The site on this peptidyl-prolyl cis-trans isomerase posed a problem of mixed chemistry: a largely nonpolar pocket lay among histidines, glutamines, an arginine and exposed backbone. A binder that covers such a surface must fit its shape while making up for the water it strips from polar groups.

Target sequence: MAKKGYIQMENGEKIEFDLFPAEAPNTVANFEKLANEGFYNGVTFHRVIPGFVSQGGDPTGTGAGGPGYSIDCETEGNPHKHEEGSLSMAHAGKNTGGSQFFIVHEPQPHLNGVHTVFGKVTSNVAAAKAMKNGDKMEKVEVFEA

Starting design, a 63-residue minibinder: DEENMSPEVRKLLKLIMRIPELPDSVKREAKRLVKRMMKQGASDEEIFKELSKLFIKNFWPNS

Predicted complex (target, then binder):
């Protein structure tokens, strides 16, 4: 099934994306569940490195938080690469991802096969690249197209 | 010997050097790793893989 969505930022910017449920079914399901339950409402992009990634999705804003559980990486058989606008799961080692994710600013081939690419920005990637540490998501919604 | 470094290794090394939250010890180890492997005749692919492991080990667990 085709899955789409958006991140509404508190600063007014809206970033739209497609998700990849065929290649990363558990990751997409987890992201959709968290988003539509309001888990990301008021949550920051706490770690932004220009030319690399915007990382967020930790409700504590420290980098150590998550949803209280972990999901497995879905990198095997996943052909999607870390390119401009890719959505990918952050983790502290294989199979330790939870809620934290990042948006890729420019191609990062050293992450391919290590982090699960589960989506891609389709509109307003410039806003994702222009983020500052602490910028807040107002709402994230995922829906079937 | 940067002139013999692949574009991918050079780009990743430059990224490592410009991330302020990575400790100087990690940045020094990255440069030493690349220099040592080049001197030992390692392929560009081998160097890229090892540099990638160093980066991932040090960037993500401290997020």
């Amino acid at each position: 099934m085709a899955k789409k969505g958006y991140i509404q930022m508190e600063n007014g910017e809206k970033i739209e994306f497609d998700l990849f449920p065929a290649e990363a079914p558990n990751t997409v399901a987890n992201f959709e569940k968290l988003a539509n339950e309001g888990f990301y409402n008021g949550v920051t992009f706490h770690r932004v490195i220009p030319g690399f990634v915007s990382q967020g999705g930790d409700p504590t804003g420290t980098g150590a938080g998550g949803p209280g559980y972990s999901i497995d990486c879905e990198t095997e058989g996943n052909p999607h690469k870390h390119e401009e606008g890719s959505l990918s799961m952050a983790h502290a080692g294989k199979n330790t991802g939870g809620s934290q994710f990042f948006i890729v600013h420019e191609p990062q081939p050293h992450l391919n096969g290590v982090h699960t690419v589960f989506g891609k920005v389709t509109s307003n990637v410039a806003a994702a690249k222009a983020m500052k540490n602490g910028d807040k998501m107002e709402k994230v919604e995922v829906f079937e197209a | 010997d940067e002139e013999n470094m692949s574009p991918e290794v050079r780009k990743l090394l430059k990224l490592i050097m410009r991330i302020p939250e990575l400790p100087d010890s990690v940045k020094r180890e990255a440069k030493r790793l690349v220099k040592r492997m080049m001197k030992q005749g390692a392929s560009d692919e081998e160097i890229f893989k090892e540099l990638s492991k160093l980066f991932i080990k040090n960037f993500w667990p401290n997020s």

The structures and binding outcomes here were all computed, and none was tested by experiment.

At the start, the binder's third helix set Trp60 in the pocket formed by target Phe52, Phe102, Leu111 and His115, with binder Phe55 and Phe59 alongside. The first helix and the loop after it met the surrounding rim. Each step was made on the current lead, the best design up to that point, and compared with it.

## Step 1: P61G

Binder Pro61, at the end of the third helix, only grazed target Ala92. Under P61G, predicted binding was better, and this variant became the current lead. Gly61 made the same faint contact, while binder Glu21 lost its salt bridge to target Arg47. The contacts did not explain the gain, though removing proline's rigid ring may have let the helix end settle.

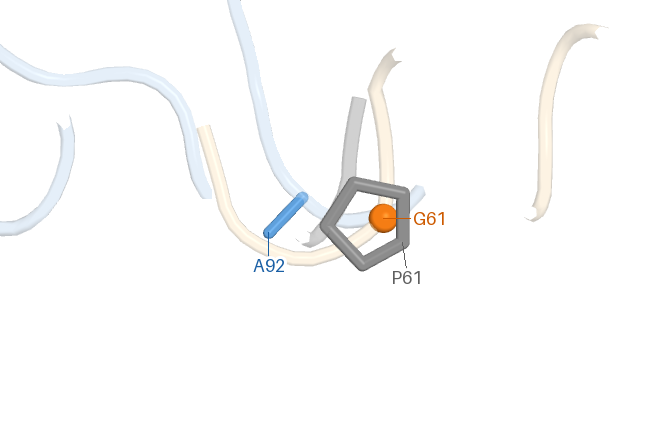
P61G beside target Ala92, with the old side chain in gray, the new residue in orange and the target in blue. Here and below, any dashes link polar atoms that lie close in one sampled model; the text counts only contacts that most of the models share.

## Step 2: L12E

Leu12, on the binder's first helix, rested against target His110. Predicted affinity following L12E turned out far lower. No reliable bound arrangement emerged, so there were no new contacts to read. A carboxylate was probably costly to shield from water where leucine had provided nonpolar cover.

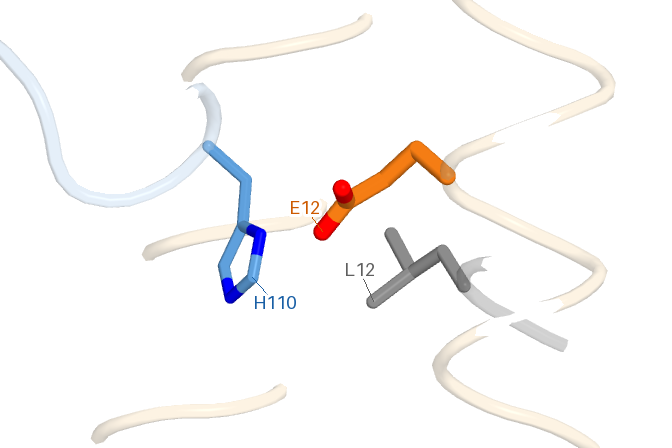
L12E beside target His110.

## Step 3: R18L

Binder Arg18, also on the first helix, hydrogen-bonded to the backbone of target Pro50. With R18L, the design ranked below the current lead in predicted binding. Leu18 made no lasting contact with the target. Its side chain cannot donate a hydrogen bond, so the loss of that link was the likely cost.

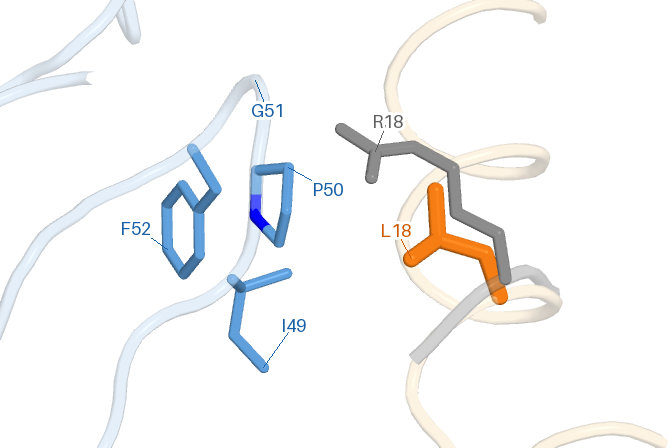
R18L near target Ile49, Pro50, Gly51 and Phe52.

## Step 4: L12S/F55M/F59A

Binder Leu12 touched target His110, and binder Phe55 spanned target Phe52 and His110. Binder Phe59 lay against target Arg47, Ile49 and Phe52, with its backbone hydrogen-bonded to that arginine. Under L12S/F55M/F59A, modelled affinity went down sharply, and the binder could not be placed with confidence. The combination probably removed too much nonpolar surface, but no single mutation could be blamed.

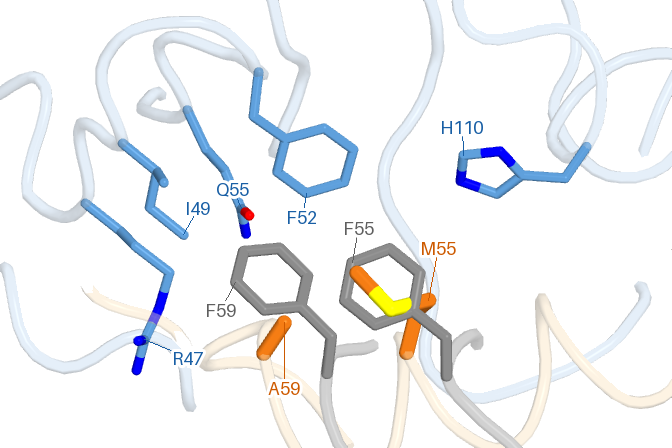
F59A and F55M among target Arg47, Ile49, Phe52 and His110.

## Step 5: G61S

Binder Gly61 sat at the fringe of the interface, just reaching target Ala92. G61S was classed as affinity-neutral in the prediction, and glycine stayed. Ser61 brushed the same alanine. The tie suggested that the earlier gain came from losing proline more than from anything unique to glycine.

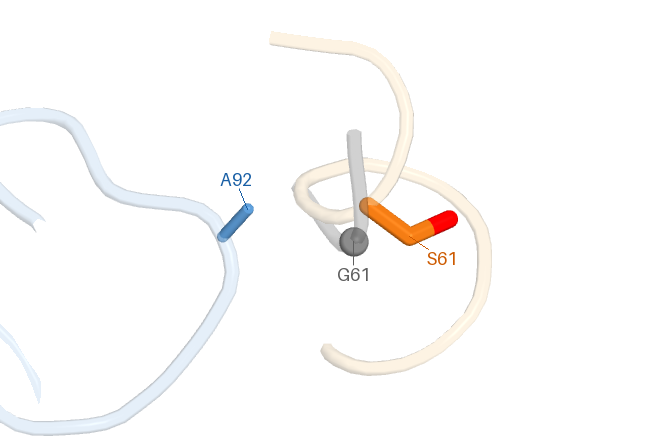
G61S beside target Ala92.

## Step 6: L12T/L15R/F48Y

Binder Leu12 and the third helix's Phe48 both leaned on target His110, while Leu15 of the first helix met target Phe52. Scoring L12T/L15R/F48Y suggested much poorer binding, with no dependable model of the complex. Each mutation added polarity at a nonpolar contact, a plausible cause, although their effects were not separated.

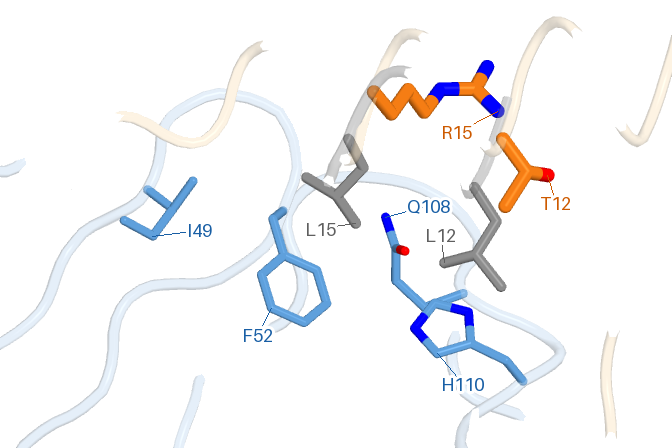
L15R and L12T, laid onto the earlier design's pose, near target Ile49, Phe52, Gln108 and His110.

## Step 7: F59W

Binder Phe59 covered target Arg47, Ile49 and Phe52. Under F59W, predicted binding was worse. Trp59 kept those contacts and the backbone hydrogen bond, but its neighbour Trp60 lost its packing against target Phe52 and Leu111 while gaining a hydrogen bond to target His115. The larger ring seemed to unsettle the adjacent residue in the pocket.

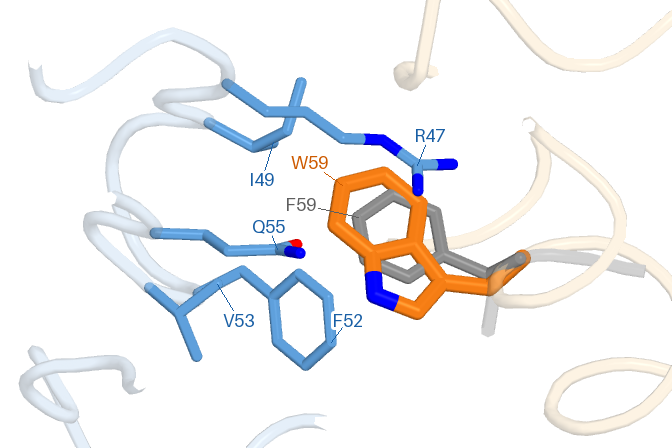
F59W among target Arg47, Ile49, Phe52 and Gln55.

## Step 8: W60Y

In the current lead, binder Trp60 contacted target Phe52, Gln55, Ala90, Phe102, Leu111 and His115. Computed affinity following W60Y turned out far lower. Tyr60 retained target Phe52, Leu111 and His115 but no longer reached the others. Its hydroxyl may have been hard to bury, keeping the ring from seating fully.

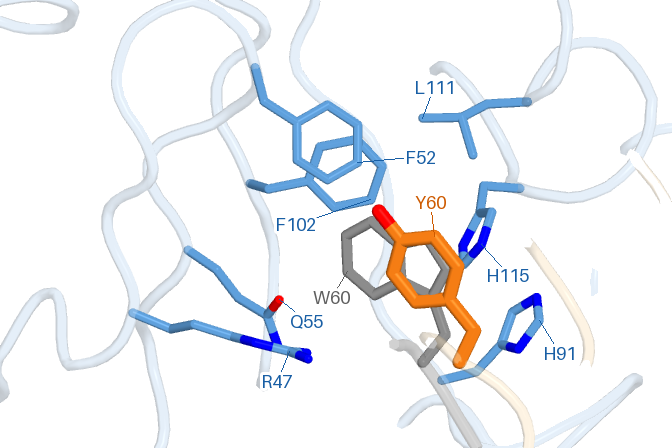
W60Y among target Phe52, Gln55, Phe102, Leu111 and His115.

## Step 9: V9I

Val9, on the binder's first helix, had no consistent contact with the target. With V9I, the design ranked alongside the current lead in predicted binding, and valine was kept. Ile9 did not engage the target either, which probably explained why the extra carbon mattered little.

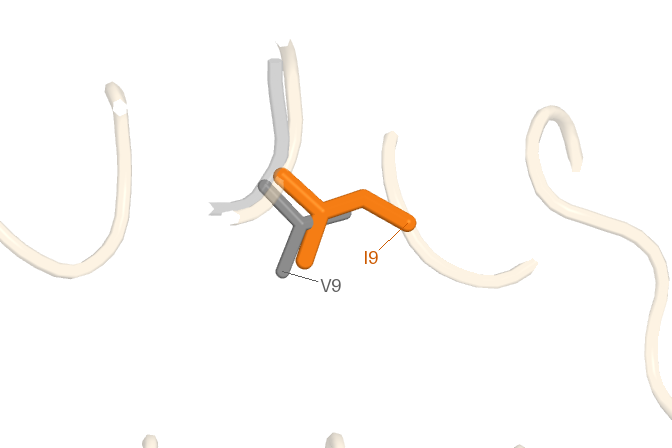
V9I, with no target residue close enough to be drawn.

## Step 10: E21D/W60F

Binder Glu21, in the loop after the first helix, only skimmed target Arg47 and Ile49, while binder Trp60 occupied the pocket. Under E21D/W60F, predicted affinity went up, and both mutations were carried forward.

Asp21 formed a salt bridge with target Arg47. Phe60 nestled against target Phe52, Ala90, Phe102 and His115, and binder Phe59 gained contact with target Val53. Unlike tyrosine, phenylalanine kept target Ala90 and Phe102 within reach, which pointed to the hydroxyl, more than ring size, as the trouble in step 8. The gain itself could have come from either mutation or both.

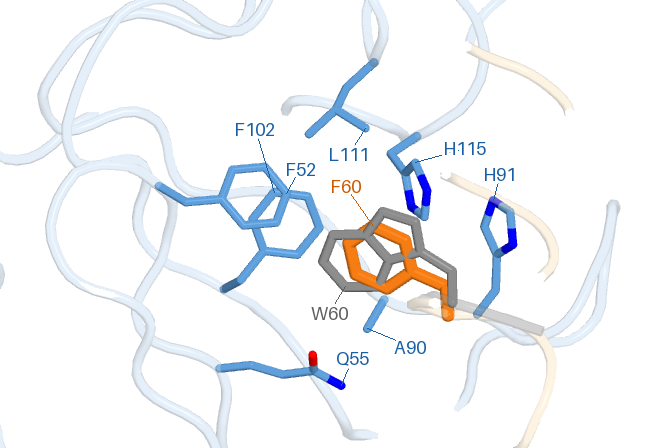
W60F among target Phe52, Ala90, Phe102, Leu111 and His115.

## Step 11: P20E

Pro20, in the same binder loop, made glancing contact with target Ile49. The prediction classed P20E as affinity-neutral, and proline remained. Glu20 found no steady partner on the target, so this position appeared to contribute little to the interface.

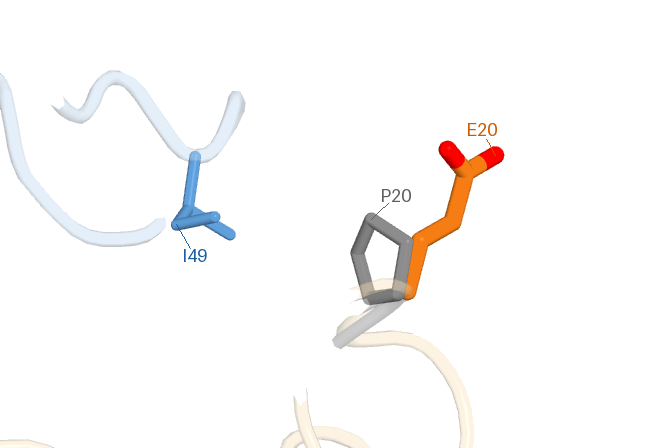
P20E near target Ile49.

## Step 12: K14R/I56E/S63N

Binder Lys14, on the first helix, had no stable target contact. Ile56, on the third, lay against target Leu111 and Val114, and the binder's terminal Ser63 lightly touched target Gly63, Ala64 and Ala92. Scoring K14R/I56E/S63N suggested better binding, and this variant became the current lead.

Arg14 remained unengaged. Glu56 lay along target Val114 and His115 and hydrogen-bonded to the histidine. Asn63 fitted against target Gly63 and Gln100 and hydrogen-bonded to target Gln55 and the backbone of target His91, while its own backbone bonded to target His46. Binder Ser52 and Phe59 lost their packing against target His110 and Val53, respectively. The new polar contacts probably outweighed those losses, though the credit could not be divided among the mutations.

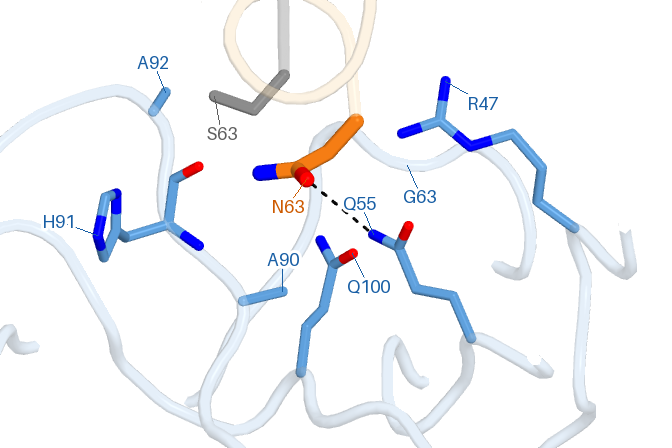
S63N among target Gln55, Gly63, His91, Ala92 and Gln100.

## Step 13: F55Y/F59V/F60V

Binder Phe55, Phe59 and Phe60 converged on target Phe52, and also reached target His110, Arg47 and Phe102, respectively. Under F55Y/F59V/F60V, predicted binding was far worse, and the binder's placement became uncertain. Valine is much shorter than phenylalanine and less suited to a helix, so both packing and helix stability may have suffered. The part played by Tyr55 was unknown.

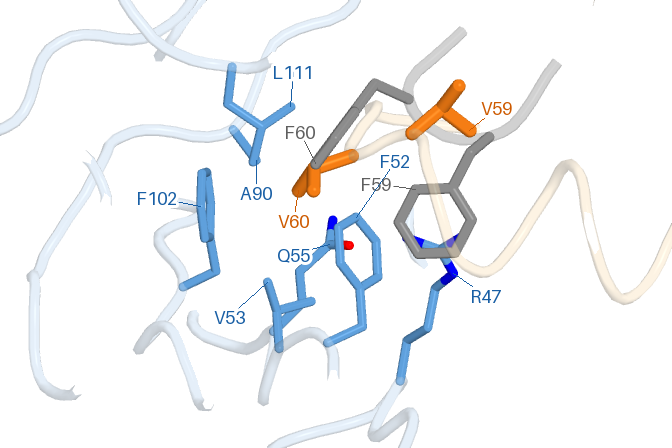
F60V and F59V among target Arg47, Phe52, Ala90, Phe102 and Leu111.

## Step 14: R18W/F55S/E56Y

Binder Arg18 bonded to the backbone of target Pro50, binder Phe55 covered target Phe52 and His110, and binder Glu56 engaged target Val114 and His115. Expected affinity following R18W/F55S/E56Y turned out much lower, with no trustworthy bound structure. Putting bulky rings at polar contacts while removing an aromatic one plausibly spoiled the fit in several places.

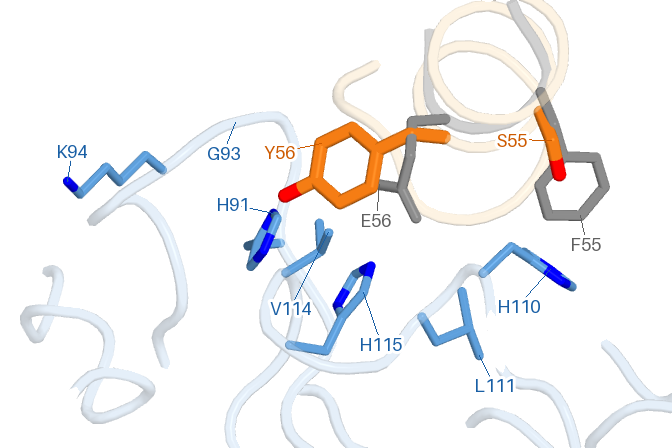
E56Y and F55S, laid onto the earlier design's pose, near target His110, Leu111, Val114 and His115.

## Step 15: F59E/F60Y

Binder Phe59 lay across target Arg47, Ile49 and Phe52, and binder Phe60 filled the pocket. With F59E/F60Y, the design ranked far below the current lead in predicted binding. No convincing complex was obtained. Tyrosine at position 60 had already fared badly alone, and a charge beside it probably added to the cost of burial.

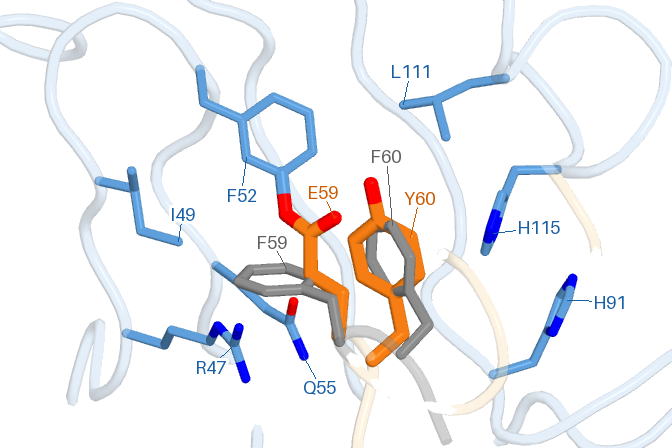
F60Y and F59E among target Arg47, Ile49, Phe52, Leu111 and His115.

## Step 16: S52D/F59E

Ser52, on the binder's third helix, scarcely reached target His110, while binder Phe59 sat over target Arg47, Ile49 and Phe52. Under S52D/F59E, modelled affinity went down steeply, and the bound position was unresolved even with Phe60 intact. Any attraction between Glu59 and target Arg47 apparently could not replace the ring's packing, although Asp52 may also have hurt.

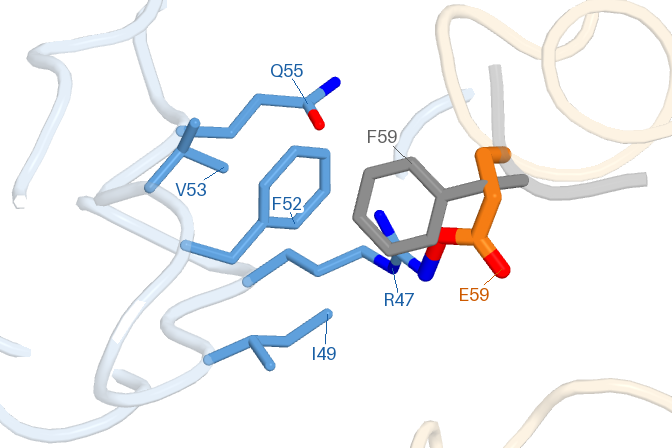
F59E among target Arg47, Ile49, Phe52 and Gln55.

## Step 17: D21Y/F59W

Binder Asp21 held the salt bridge to target Arg47, and binder Phe59 contacted that arginine along with target Ile49 and Phe52. D21Y/F59W was predicted to be strongly affinity-reducing.

Tyr21 exchanged the salt bridge for a hydrogen bond to target Asn133. Trp59 kept the old contacts and added a hydrogen bond to target Gln55, but binder Asn63 lost its bonds to target His46, Gln55 and His91. As in step 7, tryptophan may have displaced a nearby residue, though its effect could not be separated from that of the lost charge.

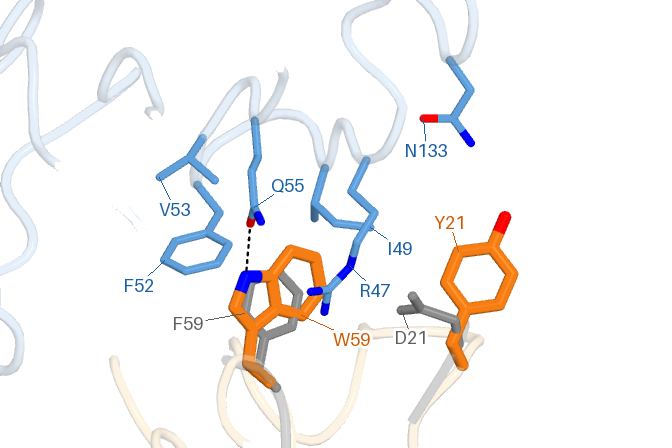
F59W and D21Y with target Arg47, Ile49, Phe52, Gln55 and Asn133.

## The final design and what the target favored

The best design came from step 12 and carried K14R/E21D/I56E/W60F/P61G/S63N. Its predicted binding was far better than that of the starting design, and its interface was modelled with confidence.

Final sequence: DEENMSPEVRKLLRLIMRIPDLPDSVKREAKRLVKRMMKQGASDEEIFKELSKLFEKNFFGNN

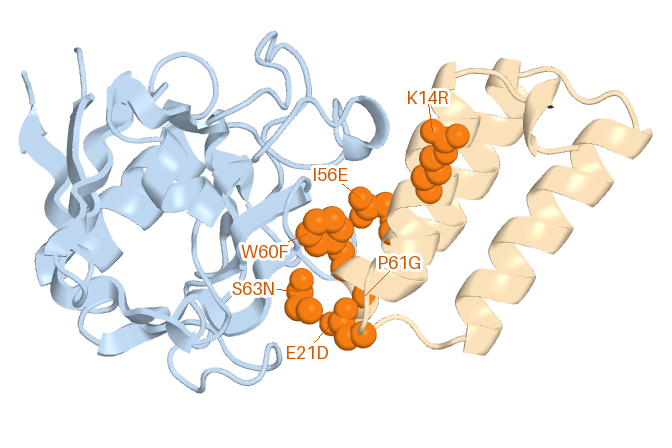
The final complex, with the target in pale blue, the binder in pale orange and the side chains that differ from the start as orange spheres.

The predictions favored an aromatic core on the binder's third helix, with Phe60 in the pocket and Phe59 across target Arg47, Ile49 and Phe52. Position 60 also accommodated tryptophan, whereas every design that replaced Phe59 fell behind. Around this core, binder Leu12, Leu15, Phe48 and Phe55 gave nonpolar cover to target Phe52 and His110, although only Leu12 was tested alone.

At the edges, the predictions favored polar side chains with specific partners. Binder Arg18 bonded to the backbone of target Pro50, Asp21 paired with target Arg47, Glu56 with target His115, and Asn63 with target His46, Gln55 and His91. Support for Asp21, Glu56 and Asn63 came only from combined mutations. Binder position 61 did better without proline, and positions 9 and 20 tolerated the changes tried.

The binder changes to avoid, on these predictions, were tyrosine at 60, tryptophan at 59, glutamate at 12, leucine at 18, and combinations that made the aromatic core or its nonpolar surroundings much smaller or more polar.